# Fitting a helical minibinder to a bacterial ribonuclease

How does a helix grip a surface made largely of loops and rich in charged and polar side chains? Water already satisfies such groups, so a binder must compensate for the hydrogen bonds it displaces. That is the problem posed by this site on the guanine-specific ribonuclease N1 and T1 from Streptomycetaceae.

Target sequence: MARASFFVSVAGIPLLTATGIPAPSPASAVSPAPGAAARPADVYDPPWPVERFPAQVKKACAIWKGLGWPKAPRAQDYQVPMSRPLVIRGSNVYRNLSRDLPTDGAYREYDVNPRRPGQHRDAERIVRDEGAHAVWYTGDHYSNFRKIESGCE

Starting minibinder, 91 residues: QTFLEKVDDQISMYSDDFRIAQGYFDMYKAQLEAAEAAGGGSEEAEAERASLRRYRDKQELQAQRAAELVQRFQYFRRHGAEEEFRALLQQ

Co-folded model of the target and the binder:
């Protein structure tokens, strides 16, 4: 039986990892986003045009295109144009450790949903290949990806 | 943005990622336990269990990575380790 020795949860109490380093507190756990699959979907789902995704996906594509698909070593907040005080977080490298996306790509990730500063992030992401400009959506925190066929280059 | 503001932003961001990953891990773990208890030898039932294990394991790795980064950034914050922080940001 495989064990997650560093990933032990006790409600409302910070946990130590196997190395003795405290894990972040679970007291502010974020529930899976609305619309996230409760059952795993096909990892290689057919592409959809951007209009078939939740409406905010198309809006997020427009926001990030207008920002120039910025690049940063780590994620940071960007001002959503004309929508103070809303920010949107992203621009960091997506490592593709699961190899769910083509292995020859160089990826960056971007949040779908704007938020007020200080609000917690959710699970929806857009992942973009910097070279090919191919784009994928995940609504379930990288469990499943679906390629955006058009409208988000 | 000051060093402390930048490091606290990273801690907050990866703490959010940790909480999200933990939530999805718990969900897939519970779904896998139910699927294992239901059993079934069909290819469809086996594929479902395999997918749930894969998704559970993905979220475990995401949580582990997020937790490690939080701990490293907390260390940099505690010790004023600006050069180490900057070096990690460039990875």
């Amino acid at each position: 039986m495989a064990r997650a020795s560093f990933f032990v949860s006790v409600a409302g109490i910070p946990l130590l990892t196997a190395t003795g380093i405290p894990a972040p507190s679970p007291a502010s756990a974020v529930s899976p986003a609305p619309g996230a699959a409760a059952r795993p979907a096909d990892v290689y789902d057919p592409p959809w045009p951007v209009e078939r995704f939740p409406a905010q996906v198309k809006k997020a594509c427009a926001i990030w295109k207008g920002l120039g698909w910025p690049k940063a070593p780590r994620a940071q907040d960007y001002q959503v144009p004309m929508s103070r005080p809303l920010v949107i977080r992203g621009s960091n490298v997506y490592r593709n450790l699961s190899r769910d996306l083509p292995t020859d790509g160089a990826y960056r990730e971007y949040d779908v949903n704007p938020r007020r500063p200080g609000q917690h992030r959710d699970a929806e992401r857009i992942v973009r290949d910097e070279g090919a400009h191919a784009v994928w959506y995940t609504g379930d925190h990288y469990s499943n990806f679906r390629k955006i066929e058009s409208g988000c280059e | 943005q000051t060093f402390l503001e930048k490091v606290d932003d990273q801690i907050s961001m990866y703490s959010d990622d940790f909480r999200i990953a933990q939530g999805y891990f718990d969900m897939y773990k519970a779904q896998l336990e139910a699927a294992e208890a239901a059993g079934g030898g069909s290819e469809e039932a086996e594929a479902e269990r395999a997918s749930l294990r894969r998704y559970r394991d993905k979220q475990e790795l995401q949580a582990q990575r997020a937790a490690e980064l939080v701990q490293r950034f907390q260390y940099f914050r505690r010790h004023g380790a600006e050069e180490e922080f900057r070096a990690l940001l460039q990875q």

Every structure and every effect on binding described here is computed by a predictive model, and none is measured. Each variant makes one replacement in the binder and is compared with the baseline, the best design so far.

## Around the target's S143 loop

Y28F removes the hydroxyl from a helix 1 tyrosine that rests against target S143 and hydrogen-bonds to it. Is binding preserved?

Prediction: No, it is greatly reduced. The model cannot place the binder with confidence. Since phenylalanine keeps the ring, the hydroxyl's hydrogen bond is probably what matters. Y28 stays.

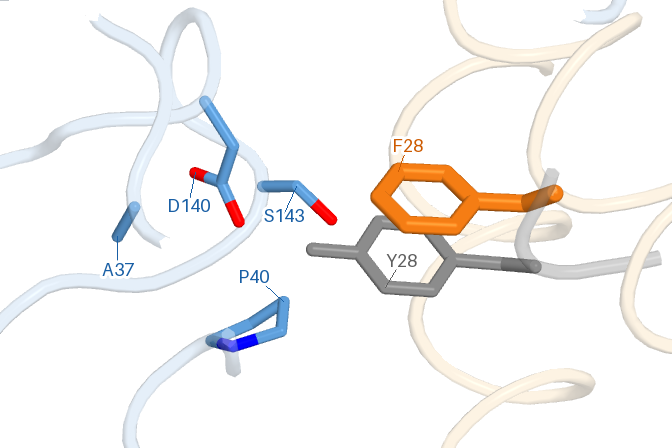
Y28F near target A37, P40, D140 and S143, with the old side chain gray, the new one orange and target residues blue. Throughout, dashed lines are the polar contacts of just the one model drawn; a bond that most other predictions lack is treated as absent in the text.

Q59R replaces a helix 2 glutamine that hydrogen-bonds to the target's H141 backbone and to the side chains of H141 and S143. Does binding go up, go down or stay flat?

Prediction: Down, sharply. No reliable pose emerges. Glutamine's amide both donates and accepts hydrogen bonds, whereas the longer arginine side chain only donates and probably cannot fit the same network. Q59 stays.

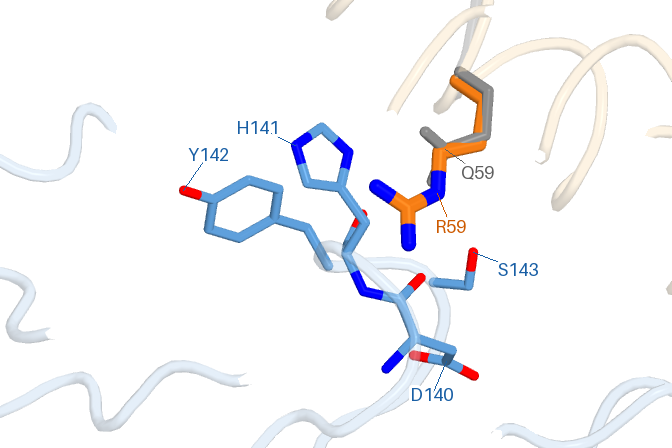
Q59R, laid onto the baseline's pose, with target D140, H141, Y142 and S143.

Y55M replaces a helix 2 tyrosine that lies against target S143 and N144 and hydrogen-bonds to the latter. What is the expected outcome?

Prediction: Likely improved, and M55 enters the baseline. Methionine touches only target S143. The pose shifts, costing binder R19 its hydrogen bond to the target's S28 backbone and binder R54 its salt bridge to target D100. These losses do not explain the gain, though a flexible side chain may let the helix settle more comfortably.

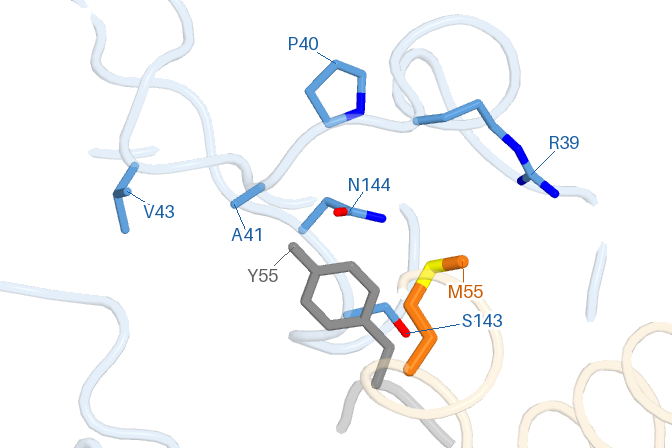
Y55M with target R39, P40, A41, V43, S143 and N144.

## Along helix 2

L61W puts a large ring in place of a leucine that has no steady contact with the target. Is this a stronger or a weaker candidate?

Prediction: Neither; it seems equivalent. The tryptophan reaches target L97 in a shifted pose, but the added contact apparently brings no net benefit. The baseline keeps L61.

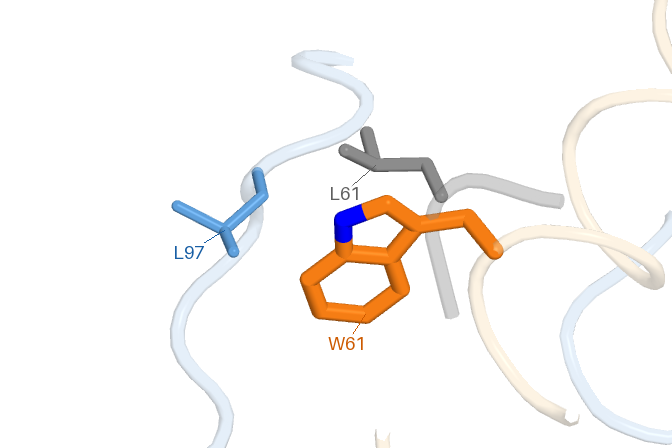
L61W with target L97.

Q62L makes the next position nonpolar, replacing a glutamine that leans on target Y142. Is binding preserved?

Prediction: Preserved and improved, so L62 is carried forward. Leucine lies against target H141 and Y142. As the pose adjusts, binder K58 gains a hydrogen bond to target Y94 and contact with Y142, while binder Q10 and K58 lose bonds to the target's backbone. A hydrocarbon side chain plausibly suits these rings because it costs less to remove from water than an amide.

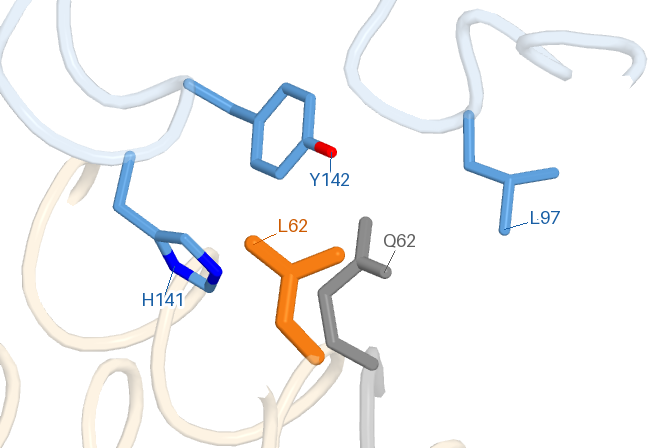
Q62L with target L97, H141 and Y142.

R65Y removes an arginine that touches target L97 and sits near the like charge of target R95. Is binding up, down or flat?

Prediction: Flat. The pose shifts and tyrosine hydrogen-bonds to target R74. Any relief from repulsion may be offset by the lost packing. R65 stays.

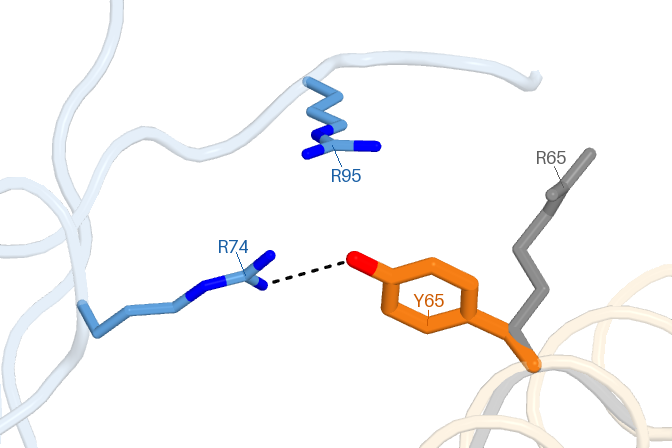
R65Y with target R74 and R95, the old binder laid onto the new pose.

Y75F takes the hydroxyl from a tyrosine with no lasting target contact. What should we expect relative to the baseline?

Prediction: Likely comparable binding. The pose shifts, but phenylalanine finds no partner either, suggesting that this position lies outside the interface. Y75 stays.

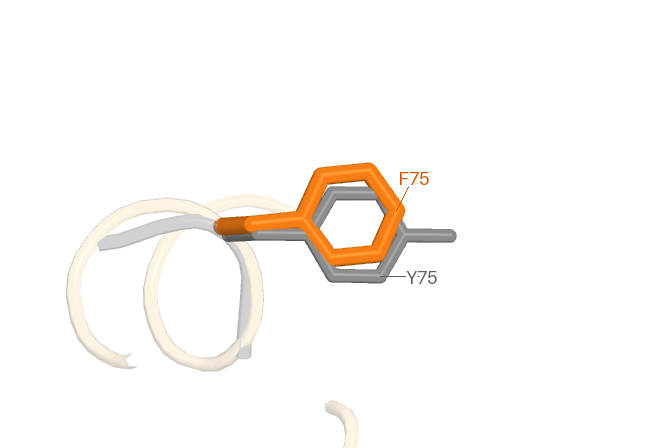
Y75F, the old binder laid onto the new pose, with no target residue near enough to draw.

## Across the two helices

Q22V replaces a helix 1 glutamine that only grazes target V10 and A29. Does it make a stronger or a weaker candidate?

Prediction: Neither, it seems. Valine meets target P26 and A29 in a shifted pose, and binder F25, R54 and E60 pick up other contacts in the target's N-terminal stretch. Packing there appears to add little, and Q22 stays.

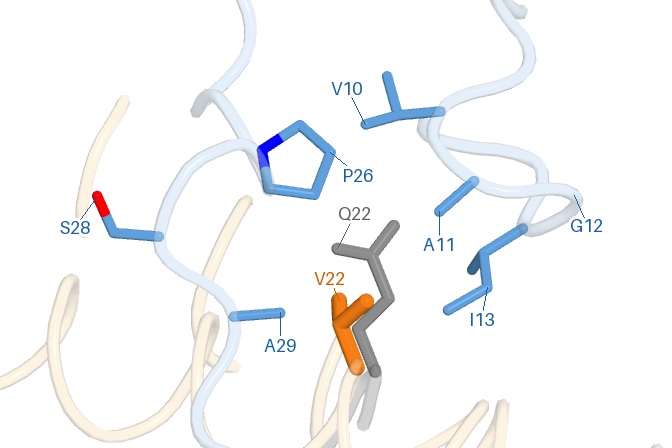
Q22V with target V10, A11, G12, I13, P26, S28 and A29.

K58L replaces a helix 2 lysine that forms a salt bridge with target D100, hydrogen-bonds to target Y94 and the Y142 backbone, and lies along S98 and Y142. Is binding preserved?

Prediction: No, it is reduced. The binder adopts a different pose, with leucine against target Y137 and G139. Leucine has no charged tip, so losing the polar links is the likely cause. K58 stays.

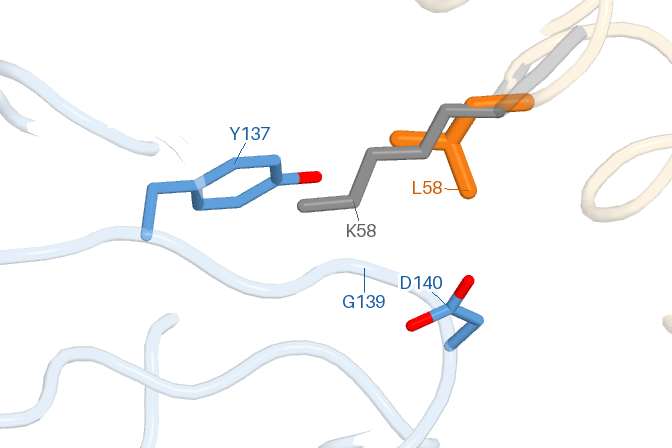
K58L with target Y137, G139 and D140, the old binder laid onto the new pose.

L52K adds a positive charge to helix 2, at a leucine without a steady target partner. Up, down or flat for binding?

Prediction: Down. Lysine has no partner either, so direct contacts do not explain the drop. The pose shifts, and hydrogen bonds disappear between binder R54 and target S143 and N144, and between binder K58 and target Y94. Leucine may help position the helix, and it stays.

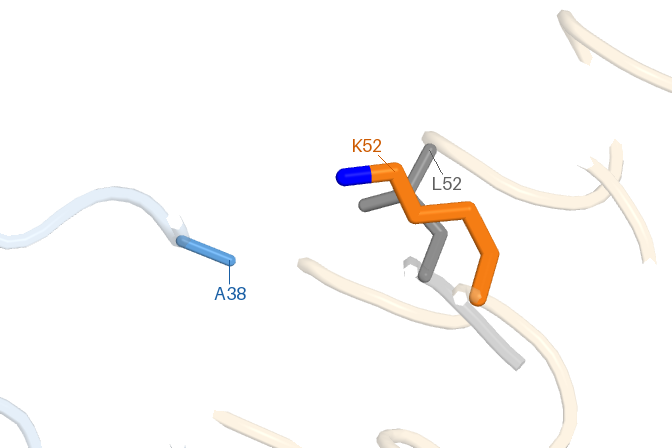
L52K with target A38.

Q74E makes an acid of a helix 2 glutamine that touches target T17. What is the expected outcome?

Prediction: Likely comparable to the baseline. The pose shifts and the contact lapses, which suggests that it contributes little. Q74 stays.

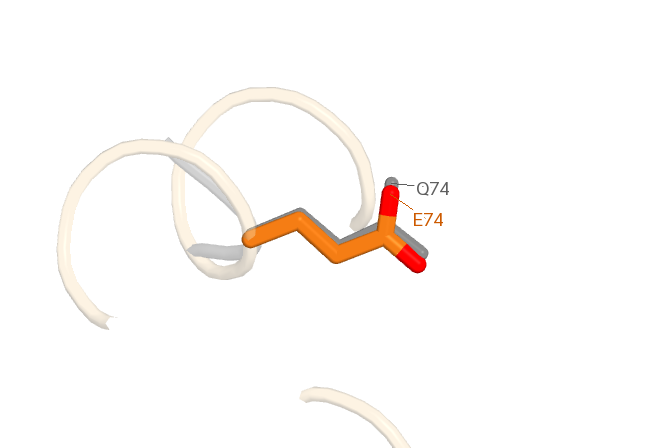
Q74E, the old binder laid onto the new pose, with no target residue near enough to draw.

## Helix 1 and its surroundings

Y24F removes the hydroxyl from a tyrosine nestled among target P32, A123, D140 and H141. Is this candidate stronger or weaker?

Prediction: Much weaker, it seems. The binder takes a different pose, where the ring retains only target A123 and H141. Y24 makes no steady hydrogen bond to the target in the baseline, so the contacts do not fully explain the loss. The hydroxyl's bulk or polarity may help seat the ring. Y24 stays.

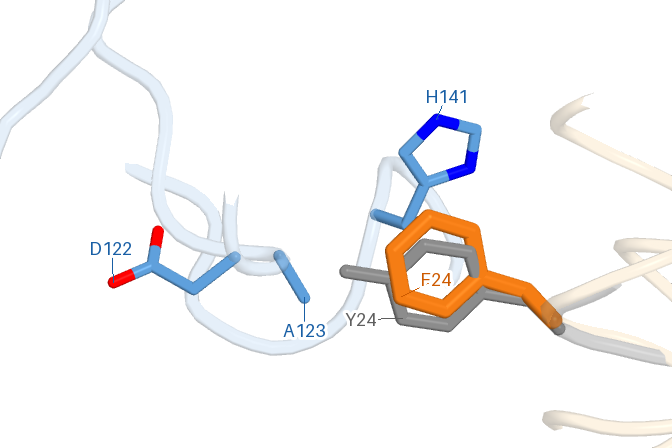
Y24F with target D122, A123 and H141, the old binder laid onto the new pose.

M13H replaces a methionine that lies against target R89, R115 and R121. Is binding preserved?

Prediction: Preserved and improved, and H13 joins the baseline. Histidine touches target A75 and R89 and hydrogen-bonds to R89 and R121. In the shifted pose, binder Q10 regains contact with target R74 and its bond to the A75 backbone. A neutral histidine can accept a hydrogen bond from arginine, which probably suits this patch better than packing alone.

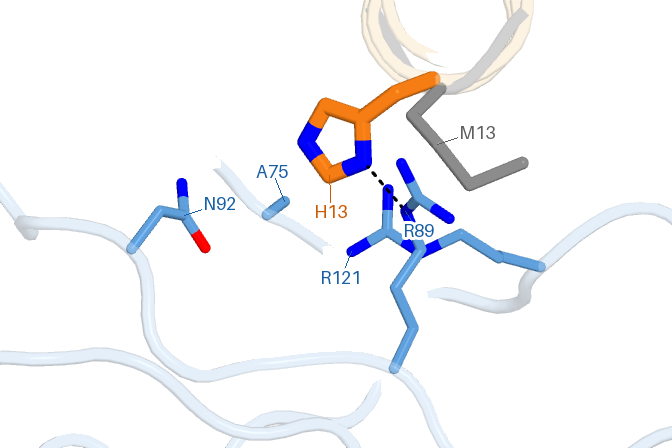
M13H with target A75, R89, N92 and R121, the old binder laid onto the new pose.

K29D reverses the charge of a lysine that makes no persistent target contact. Does binding go up, go down or stay flat?

Prediction: Flat. Aspartate forms a salt bridge with target R3, while binder I20 loses touch with target A123. Peripheral salt bridges compete with water, which may be why this one adds little. K29 stays.

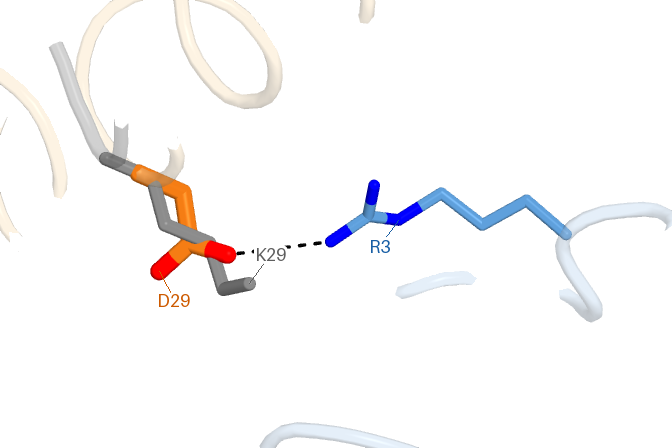
K29D with target R3.

## Near target H141 and H120

Q59Y puts an aromatic ring in place of the helix 2 glutamine that hydrogen-bonds to target H141 and S143. What should we expect?

Prediction: Likely severely impaired binding. As with arginine, the model finds no dependable placement. Both replacements are larger and lack the amide, suggesting a need for glutamine's size and bonding pattern. Q59 stays.

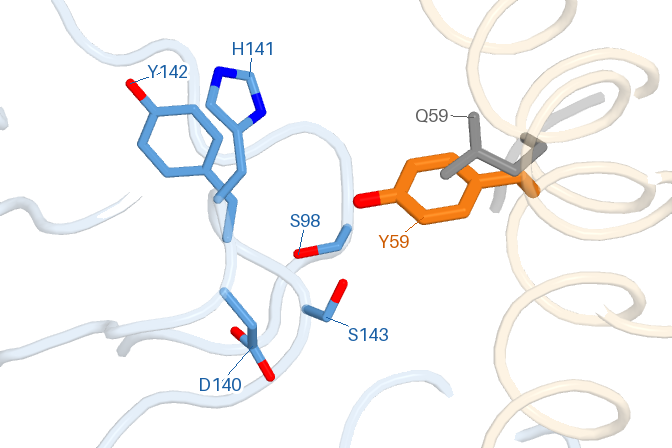
Q59Y with target S98, D140, H141, Y142 and S143.

D16T replaces a helix 1 aspartate that rests on target H120 and hydrogen-bonds both to it and to the target's R121 backbone. Stronger or weaker?

Prediction: Neither; binding seems equivalent. The pose shifts, and threonine merely brushes target R121. Binder D9 also moves away from the like charge of target D77, which might offset the lost bonds. D16 stays.

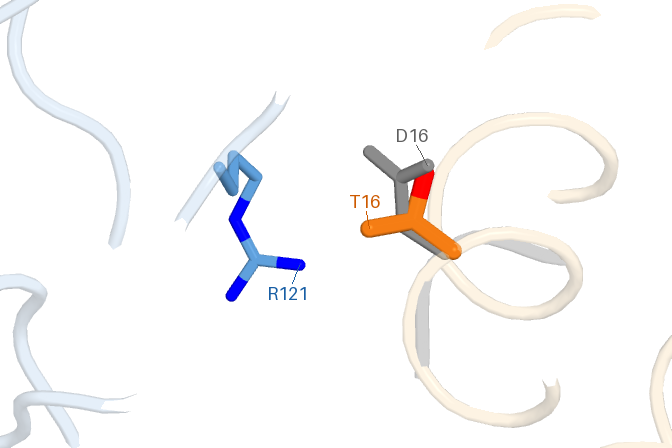
D16T with target R121, the old binder laid onto the new pose.

F18L trims a nearby phenylalanine that contacts target F6. Is binding preserved?

Prediction: Yes, essentially preserved. Leucine has no steady target contact in the shifted pose, so the aromatic pairing appears dispensable. F18 stays.

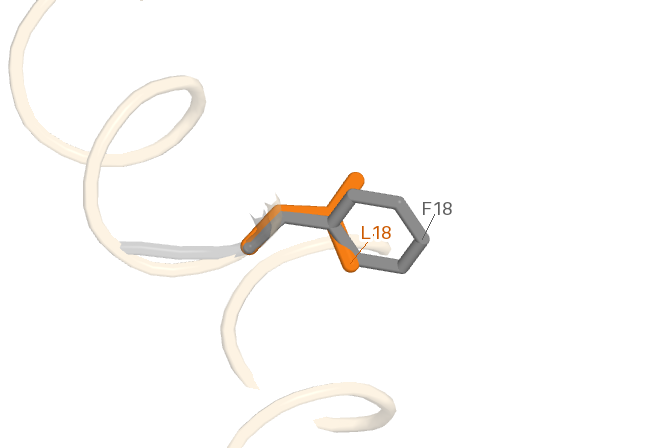
F18L, the old binder laid onto the new pose, with no target residue near enough to draw.

## The whole interface

The best design carries Y55M, Q62L and M13H. Its predicted binding ranks far above that of the starting design, and its interface is modelled with confidence.

Final sequence: QTFLEKVDDQISHYSDDFRIAQGYFDMYKAQLEAAEAAGGGSEEAEAERASLRRMRDKQELLAQRAAELVQRFQYFRRHGAEEEFRALLQQ

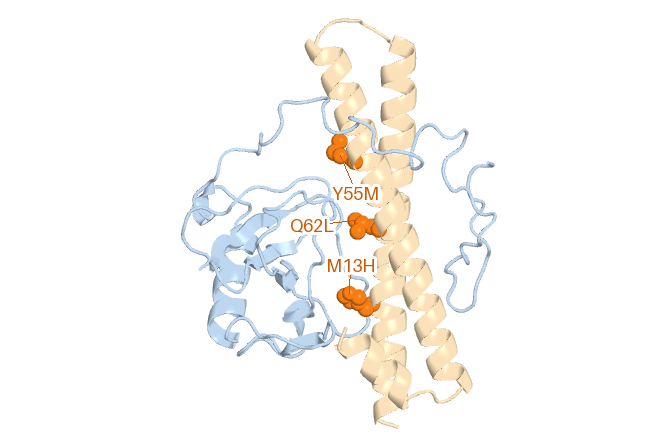
The final complex, with the target pale blue, the binder pale orange and the side chains that differ from the start as orange spheres.

The predictions favor a binder that closely matches the target's loop from D140 to N144. That means tyrosines at binder positions 24 and 28, glutamine at 59 for its hydrogen bonds, and lysine at 58 to link this loop with target Y94 and D100. Beside these polar groups, they favor nonpolar packing: methionine at 55 against target S143, and leucine at 62 against target Y142.

At the target's R89 and R121, they favor a hydrogen-bonding histidine over methionine at binder position 13. Binder D9 and D17 supply modelled salt bridges there, although no variant tests them.

The replacements tried at binder positions 16, 18, 22, 29, 61, 65, 74 and 75 make little predicted difference, even when contacts appear or vanish. What the predictions advise against is removing the hydroxyl at 24 or 28, putting a larger side chain at 59, trading the lysine at 58 for a hydrocarbon, or placing lysine at 52.